Antibody variants against a Bacillota GNAT family acetyltransferase

The target is an acetyltransferase (GNAT) family protein from Bacillota, and the sequence used may be a single domain of it.

Target sequence: MKKLLDTCLAHFKLRFAEIEDVSLILSFIKELADYEKMLSEVVATEEDLRRSLFEQKTAEVIIGEYKNEPIAFALFFHNFSTFLGRPGIYLEDLYVKPEMRGKGMGKIILSYMAKLAIDRKCGRLE

The site under review is mostly loop, with some strand and helix, and mixes charged and nonpolar side chains. The binder is a 227-residue antibody Fv, numbered sequentially along each chain rather than by an antibody scheme.

Starting design: VH: QVQLQESGPGLVKPSQTLSLTCSFSGFSLTNKRNNVGWIRQPSGKGLEWLAHIKSDGTTNYNPSLKSRLTISKDTSKNQVSLKITSVTAADTAVYFCARLLYLLDFFDSWGQGTLVTVSS VL: DIQMTQSTSSLSASVGDRVTITCRASQSIDGDLNWYQQKPGKAVKLLIYWADKLQSGVPSRFSGSGSGTDYTLTISSLQQEDFATYFCQQTADLPFTFGQGTKLEIK

The predicted pose of the binder on its target:
């Protein structure tokens, strides 16, 4: 059962990815790489993502849905600052489909990431 | 380039079924970005959205006419059809088909329209 | 259903004028508003989507603005070819609904 979190933008909701989302996550990664003209450098497979994201849990993914359609994702992981003695959140990827830009969705996701960092007692968000 | 063309009977008698076909080119219903909808305009009046069909076959109908409307698609032929049952003079209008872009929810390309008159 | 009202049904102006057409929704639509141009004998043309985004190929003299319930279409310097009827449309909820139209007549 997907838990959808409302946002300040009507019809735009956020959720954490689940193992059933592996194909969707890979499609987002390929779209981002294609947009940056690096598609040929994507070597990740669905099995790689299943293992790393959901078995080993080395990174987490938030999916943005607009009118029940996945149109954005953020991939992030925890790092650690020895000088702060606290975990951090490193945002590896933030992608909103180009056709959906102009409604502030990227900023909404970033705002949620900031709240998440505070809630998890992180010393920084990068 | 995207083009849409409506075809229909021109004249329909009351109580009969109105059948319309939208033939289009320059896009395909295999791409989920592309939906097709029908809009009508009675003479001297505004525009009324009737229905649209998504690439996955999902349909949406204007509730004011829902029981009388059926929209369907033939992806391989690049066609979308609309049927309106039990027509009356109130169904006399110019009928447009248009491409509805998924999620953006605007009609970016329209046909030129076809006039349908309901008269005995 | 969300009702869309264009309070002016007909508007006259001269080439070069700045023209503003208004549209009001019966409830907030959060910028889910499009503007269309209809000329006799021609296909309807999309001008503006999401209240203020200019569709590709539309001249920059067209612009849109507004939020909540109140929206405007502006033509900064009216041209001969801008004689048409203009419709707003909301896409916040089904059924999609259109304003009644504003006919722009050029003197």
């Amino acid at each position: 059962m997907k838990k959808l979190l409302d946002t300040c933008l009507a019809h735009f909701k956020l959720r954490f990815a689940e193992i059933e989302d592996v194909s969707l996550i890979l499609s987002f990664i390929k779209e981002l790489a294609d947009y940056e003209k690096m598609l040929s450098e994507v070597v990740a497979t669905e099995e790689d993502l299943r293992r790393s994201l959901f078995e080993q849990k080395t990174a987490e993914v938030i999916i943005g849905e607009y009118k029940n359609e996945p149109i954005a994702f953020a991939l992030f992981f925890h790092n650690f600052s020895t000088f702060l003695g606290r975990p951090g959140i490193y945002l590896e990827d933030l992608y909103v489909k180009p056709e959906m830009r102009g409604k502030g969705m990227g900023k909404i996701i970033l705002s949620y990431m900031a709240k998440l960092a505070i809630d998890r007692k992180c010393g920084r968000l990068e | 380039q995207v083009q849409l063309q409506e075809s229909g009977p021109g004249l329909v008698k009351p109580s009969q079924t109105l059948s319309l076909t939208c033939s289009f080119s320059g896009f395909s219903l295999t791409n989920k970005r592309n939906n097709v909808g029908w809009i009508r305009q009675p003479s001297g009046k505004g525009l009324e959205w009737l229905a649209h069909i998504k690439s996955d076959g999902t349909t949406n109908y204007n509730p004011s006419l829902k029981s009388r409307l059926t929209i369907s698609k033939d992806t391989s032929k690049n066609q979308v059809s609309l049927k309106i049952t039990s027509v009356t003079a109130a169904d006399t209008a110019v009928y447009f088909c248009a491409r509805l872009l998924y999620l953006l929810d605007f009609f970016d390309s329209w046909g030129q329209g076809t006039l349908v008159t309901v008269s005995s | 259903d969300i009702q869309m009202t264009q309070s002016t049904s007909s508007l006259s102006a001269s080439v070069g004028d700045r023209v503003t057409i208004t549209c009001r929704a019966s409830q907030s639509i959060d910028g889910d508003l499009n503007w269309y141009q209809q000329k006799p004998g021609k296909a309807v043309k999309l001008l503006i989507y999401w209240a203020d985004k200019l569709q590709s190929g539309v001249p920059s003299r067209f612009s849109g603005s507004g939020s909540g319930t109140d929206y405007t279409l502006t033509i900064s310097s009216l041209q001969q070819e801008d004689f048409a009827t203009y419709f707003c449309q909301q896409t916040a909820d089904l059924p999609f609904t259109f304003g009644q139209g504003t006919k722009l007549e050029i003197k």

On the target, the site takes in loop residues Cys8 to His11, strand residues Tyr66, Glu69 and Ile71 with Lys67 in the intervening loop, helical Glu99 and Met100, and the loop from Arg101 to Lys103. All structures and binding changes here come from computation, with nothing measured at the bench. Each variant is ranked against the reference, the best design up to that point. The first reference is the starting design, which cannot be placed reliably on the target.

The series opens with heavy-chain p.Leu103Tyr in CDR-H3, where the uncertain placement leaves the leucine without assignable contacts. Predicted binding is reduced. The variant's pose is also uncertain, so contacts offer no explanation, and the starting design remains the reference.

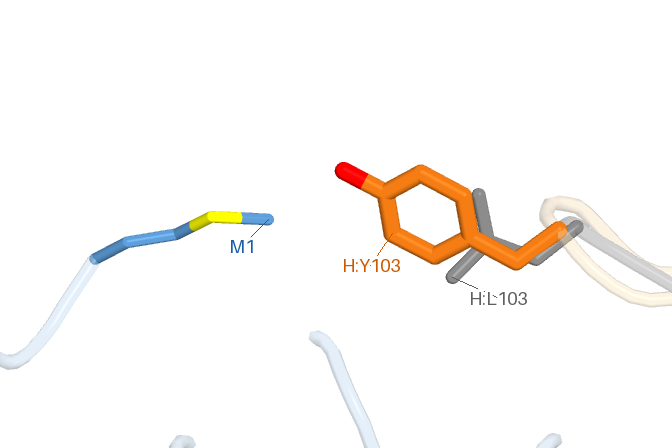
Heavy-chain p.Leu103Tyr is shown with target Met1, the old binder laid onto the new pose, with the old side chain gray, the new one orange and target residues blue. Only one of the repeated predictions is pictured each time, with dashes for its possible hydrogen bonds; some don't hold up in repeat predictions, and the text doesn't count them.

Heavy-chain p.Leu104Gln changes the neighboring leucine, whose contacts are likewise unknown. Predicted binding is improved, and this variant becomes the reference. The Fv now has a defined pose, in which the glutamine lies against target Glu99 and hydrogen bonds to its backbone. An amide can make this bond and leucine cannot, which plausibly helps settle CDR-H3 on the helix.

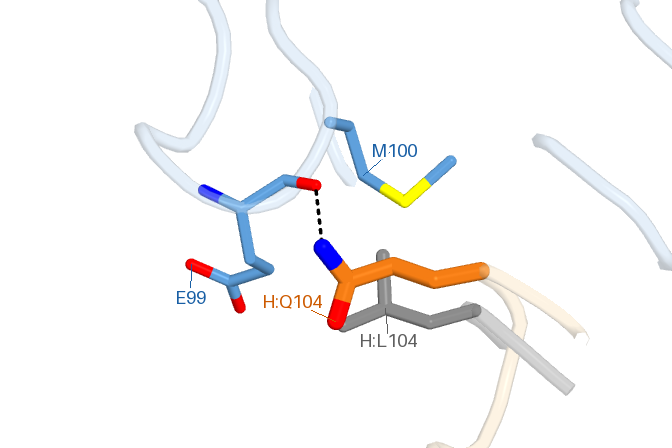
Heavy-chain p.Leu104Gln is shown with target Glu99 and Met100.

Light-chain p.Trp50Lys replaces a CDR-L2 tryptophan that rests on target Met100 and Lys103. The swap sharply reduces predicted binding and leaves no dependable pose. The broad indole probably suits the methionine and the hydrocarbon stem of the target lysine, whereas a lysine offers less surface and brings like charges together.

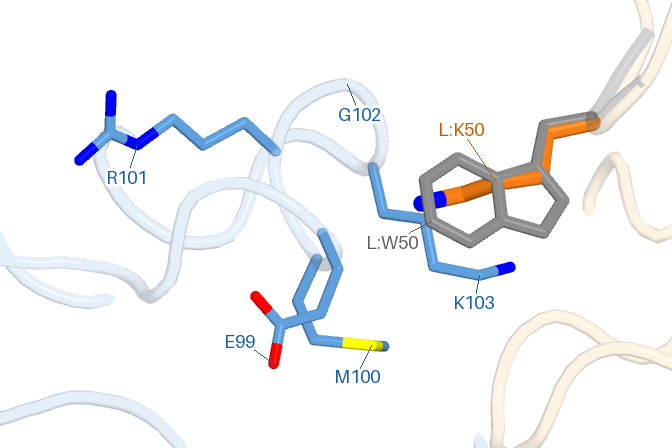
Light-chain p.Trp50Lys is laid onto the earlier pose, with target Glu99 through Lys103.

With heavy-chain p.Leu103Trp, the residue replaced is a leucine that now sits against target Tyr66 and Glu69. Predicted binding is greatly reduced. The variant cannot be placed with confidence, perhaps because the indole needs more room than this position allows.

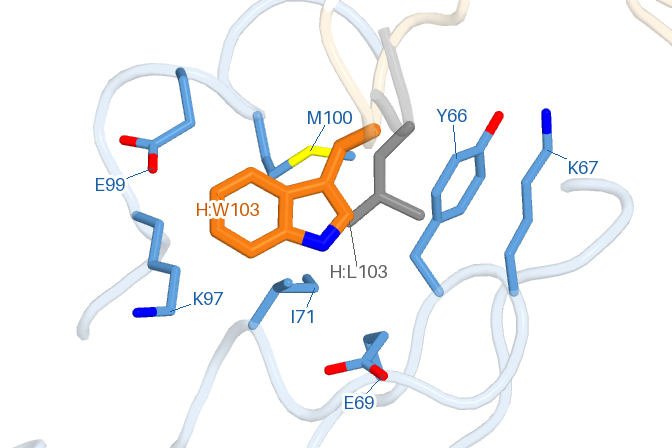
Heavy-chain p.Leu103Trp appears among target residues including Tyr66, Glu69, Ile71 and Met100.

In CDR-L3, light-chain p.Thr91Trp alters a threonine that only grazes target Lys67. A large reduction in predicted binding follows, and the pose becomes uncertain. A faint contact need not mean spare room, and the large ring may crowd the target or the neighboring antibody loops.

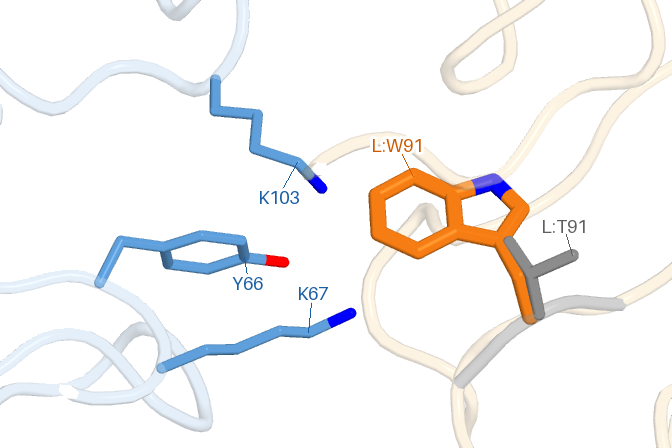
Light-chain p.Thr91Trp is laid onto the earlier pose, with target Tyr66, Lys67 and Lys103.

Heavy-chain p.Leu103Asp puts an acid in place of the leucine touching target Tyr66 and Glu69. Predicted binding is strongly reduced, with no reliable placement. Aspartate gives up nonpolar surface and would put negative charge near that glutamate, and either could be costly.

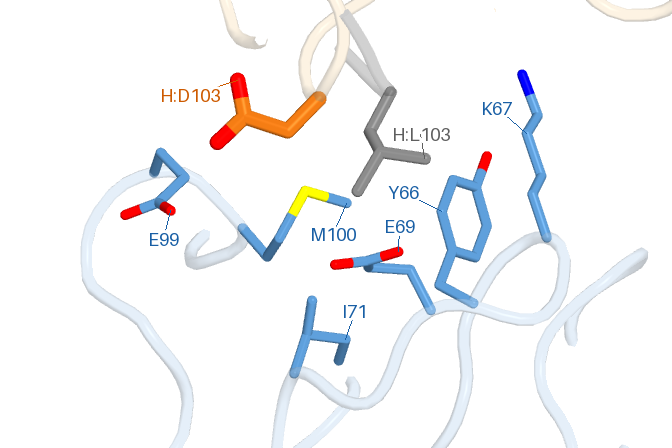
Heavy-chain p.Leu103Asp is overlaid on the earlier pose, with target residues including Tyr66, Lys67 and Glu69.

Heavy-chain p.Leu103Tyr comes up again, this time with heavy-chain Gln104 present and the leucine against target Tyr66 and Glu69. Here predicted binding is greatly reduced, and the defined pose is lost. As with tryptophan, an aromatic ring seems a poor substitute for the compact, branched leucine.

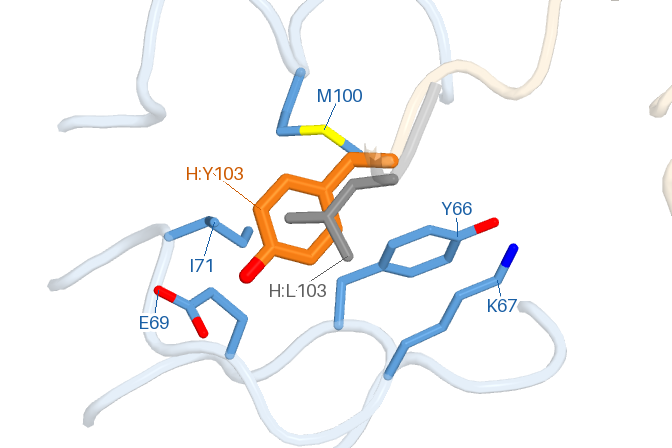
Heavy-chain p.Leu103Tyr is overlaid on the earlier pose, with target Tyr66, Lys67, Glu69, Ile71 and Met100.

Heavy-chain p.Tyr102His exchanges a CDR-H3 tyrosine that just brushes target Glu69. The swap improves predicted binding and joins heavy-chain Gln104 in the reference. Histidine both lies against the glutamate and hydrogen bonds to it. Its smaller ring likely presents a donor at a distance the tyrosine hydroxyl does not manage.

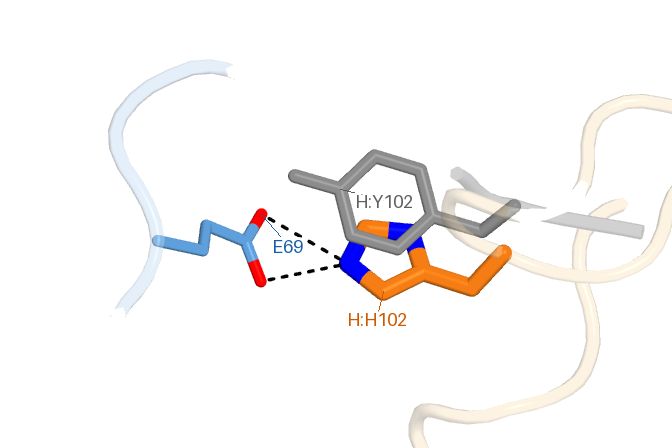
Heavy-chain p.Tyr102His is shown with target Glu69.

Light-chain p.Trp50Arg returns to the tryptophan covering target Met100 and Lys103. Predicted binding is sharply reduced, and no trustworthy pose remains. Even with its flat guanidinium group, arginine fares poorly, as lysine does. Together they suggest that this patch prefers an uncharged aromatic face, though they do not separate the lost ring from the added charge.

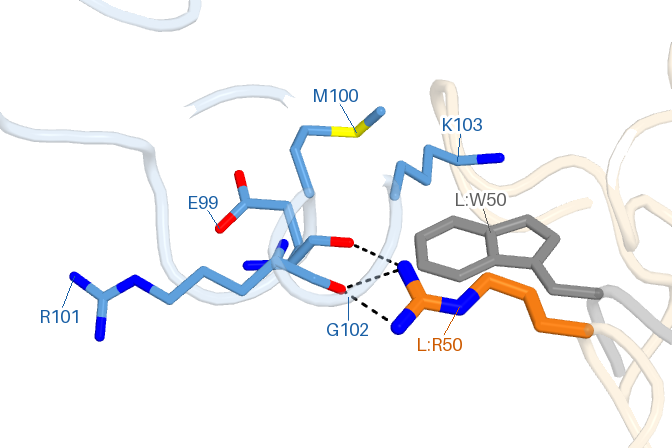
Light-chain p.Trp50Arg appears with target Glu99 through Lys103.

Heavy-chain p.Asp105Gln replaces the CDR-H3 aspartate that forms a salt bridge with target Lys67. The result is much reduced predicted binding and an unresolved placement. Glutamine is polar but neutral and longer, so the charge pair probably matters.

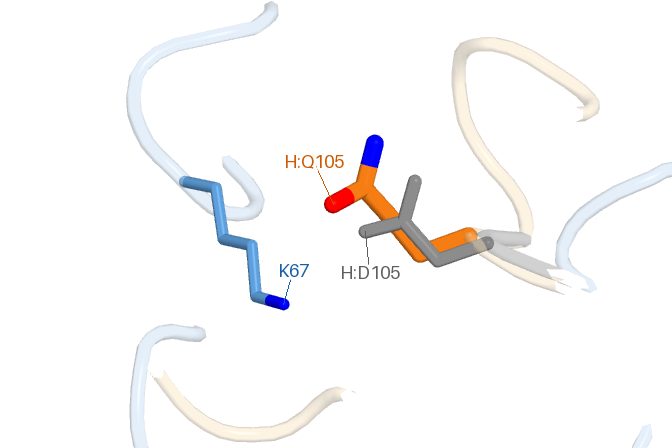
Heavy-chain p.Asp105Gln is shown with target Lys67.

Heavy-chain p.Leu103Asn acts on a leucine that, in the current reference, contacts target Lys67 and Glu69. Predicted binding is greatly reduced, again without a dependable pose. Asparagine is neutral and close to leucine in size, which suggests that nonpolar character counts here and that charge alone may not explain the aspartate result.

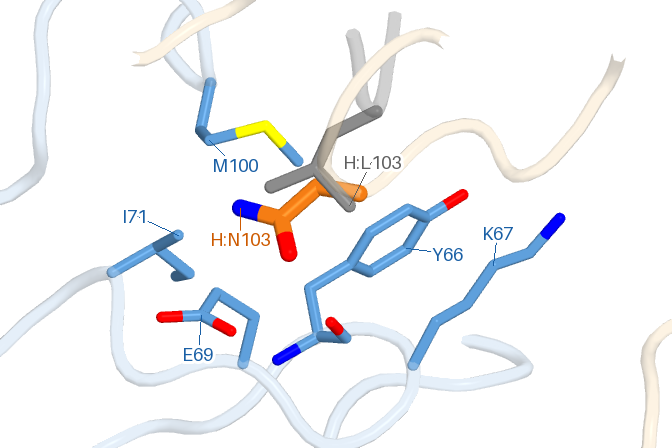
Heavy-chain p.Leu103Asn appears with target Tyr66, Lys67, Glu69, Ile71 and Met100.

Heavy-chain p.His102Arg swaps the histidine that touches and hydrogen bonds to target Glu69. This reduces predicted binding by a wide margin. Yet the arginine lies against the glutamate and forms a salt bridge with it, while heavy-chain Leu103 gains contact with target Met100. These contacts do not explain the loss. Histidine outranks both tyrosine and arginine, so a compact donor may simply fit better.

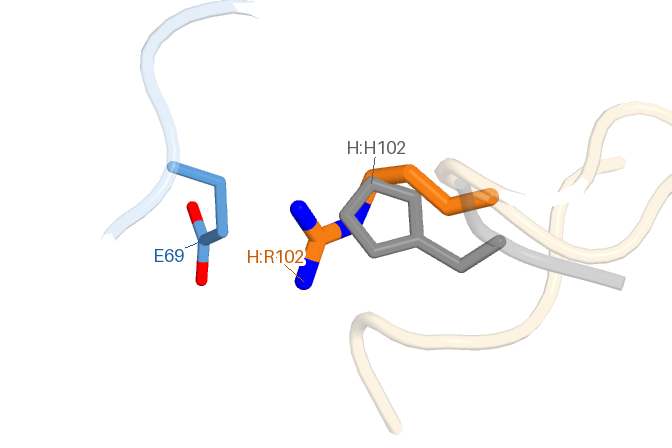
Heavy-chain p.His102Arg is shown with target Glu69.

Heavy-chain p.Leu103Tyr is now made beside heavy-chain His102, with the leucine resting on target Lys67 and Glu69. Once more predicted binding is strongly reduced and the placement is uncertain. The smaller neighbor apparently does not make tyrosine acceptable.

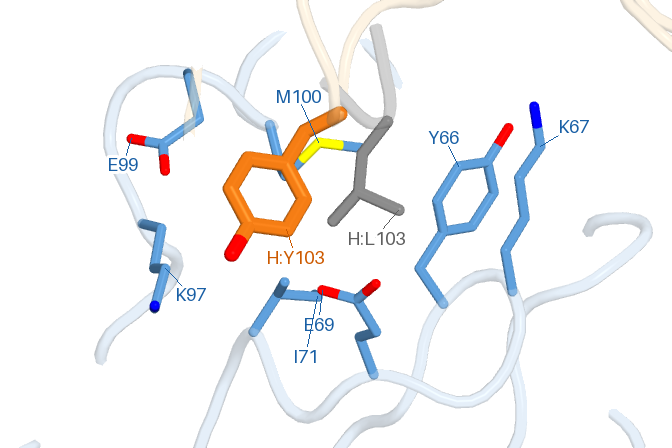
Heavy-chain p.Leu103Tyr is laid onto the earlier pose, with target residues including Lys67, Glu69, Lys97 and Met100.

In CDR-L1, light-chain p.Asp32Asn changes the aspartate that makes a salt bridge to target Lys103. Predicted binding is greatly reduced, and the Fv has no reliable position. Because asparagine keeps nearly the same shape, the missing negative charge is the likeliest cause.

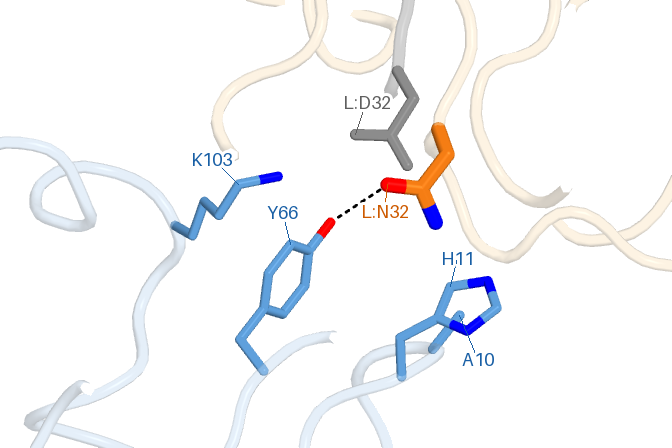
Light-chain p.Asp32Asn appears with target Ala10, His11, Tyr66 and Lys103.

Light-chain p.Ala92Phe replaces a CDR-L3 alanine whose backbone hydrogen bonds to target His11. Predicted binding is improved, and the swap is carried into the reference. The backbone bond persists, and the ring settles against target Ala10 and His11. Elsewhere, light-chain Asp30 gains contact with target Leu9, light-chain Asp32 hydrogen bonds to target Tyr66, and light-chain Lys53 hydrogen bonds to the backbone of target Gly102. The ring probably covers loop surface beyond alanine's reach and helps seat the light chain.

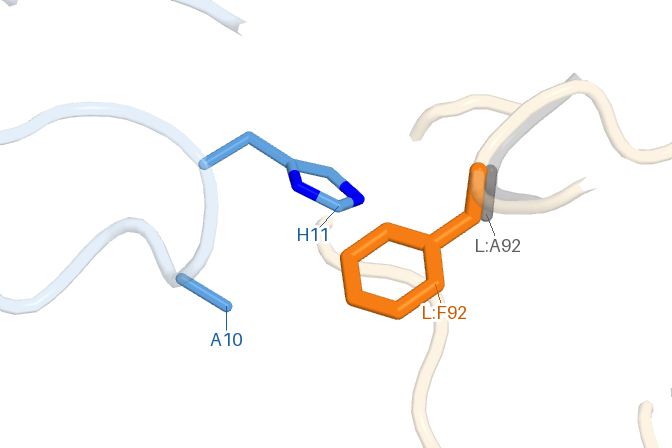
Light-chain p.Ala92Phe is shown with target Ala10 and His11.

Heavy-chain p.Leu103Phe replaces a leucine that at this stage leans on target Glu69. Predicted binding is sharply reduced, so the leucine stays. The ring reaches target Glu69, Ile71, Lys97, Glu99 and Met100, and the backbone of light-chain Phe92 gains a hydrogen bond to target Lys67. However, heavy-chain Lys32 loses its salt bridge with target Glu69, and light-chain Lys53 loses its bond to target Gly102. The extra bulk may shift the interface, gaining packing at the expense of polar contacts.

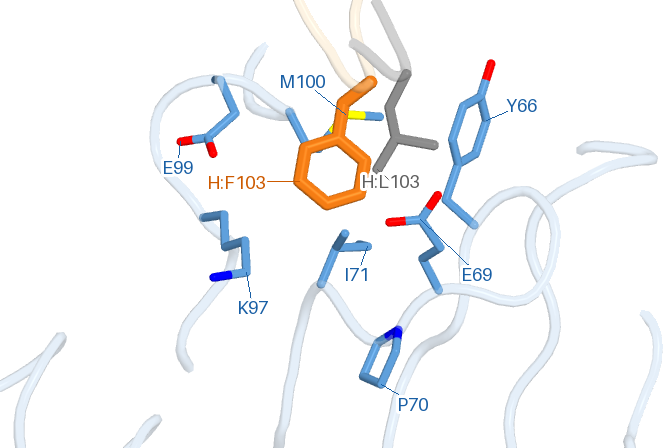
Heavy-chain p.Leu103Phe appears among target residues including Glu69, Ile71, Lys97, Glu99 and Met100.

The best design overall carries heavy-chain p.Tyr102His/p.Leu104Gln and light-chain p.Ala92Phe. Its predicted binding is greatly improved over the start, although the modelled interface is only moderately confident.

Final design: VH: QVQLQESGPGLVKPSQTLSLTCSFSGFSLTNKRNNVGWIRQPSGKGLEWLAHIKSDGTTNYNPSLKSRLTISKDTSKNQVSLKITSVTAADTAVYFCARLLHLQDFFDSWGQGTLVTVSS VL: DIQMTQSTSSLSASVGDRVTITCRASQSIDGDLNWYQQKPGKAVKLLIYWADKLQSGVPSRFSGSGSGTDYTLTISSLQQEDFATYFCQQTFDLPFTFGQGTKLEIK

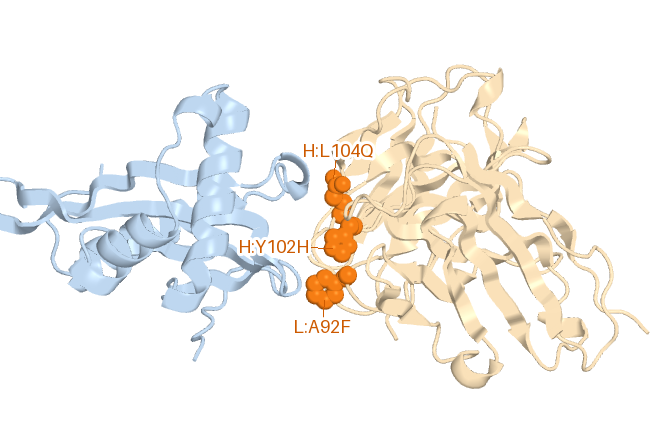
The whole final complex shows the target in pale blue and the binder in pale orange, with side chains that differ from the start as orange spheres.

On this target, the predictions favor acidic partners for the lysines: heavy-chain Asp105 for target Lys67 and light-chain Asp32 for target Lys103. In CDR-H3 they also favor well-placed hydrogen bond donors, with heavy-chain His102 at target Glu69 and heavy-chain Gln104 at the backbone of target Glu99. Between these, heavy-chain position 103 appears to need a medium-sized nonpolar side chain, as leucine outranks every replacement tried. Aromatic faces are favored at light-chain Trp50, over target Met100 and Lys103, and at light-chain Phe92, over target Ala10 and His11. Heavy-chain Lys32 and Arg33 and light-chain Asp30, Lys53 and Asp93 also make modelled contacts, but no swap tests them.

The predictions argue against neutralizing either lysine-paired aspartate, putting a positive residue at light-chain position 50 or arginine at heavy-chain position 102, and enlarging light-chain Thr91 to tryptophan. They also disfavor aromatic or small polar residues at heavy-chain position 103. A new salt bridge or broader packing is not enough by itself to improve predicted binding, so each swap is best judged across the whole interface.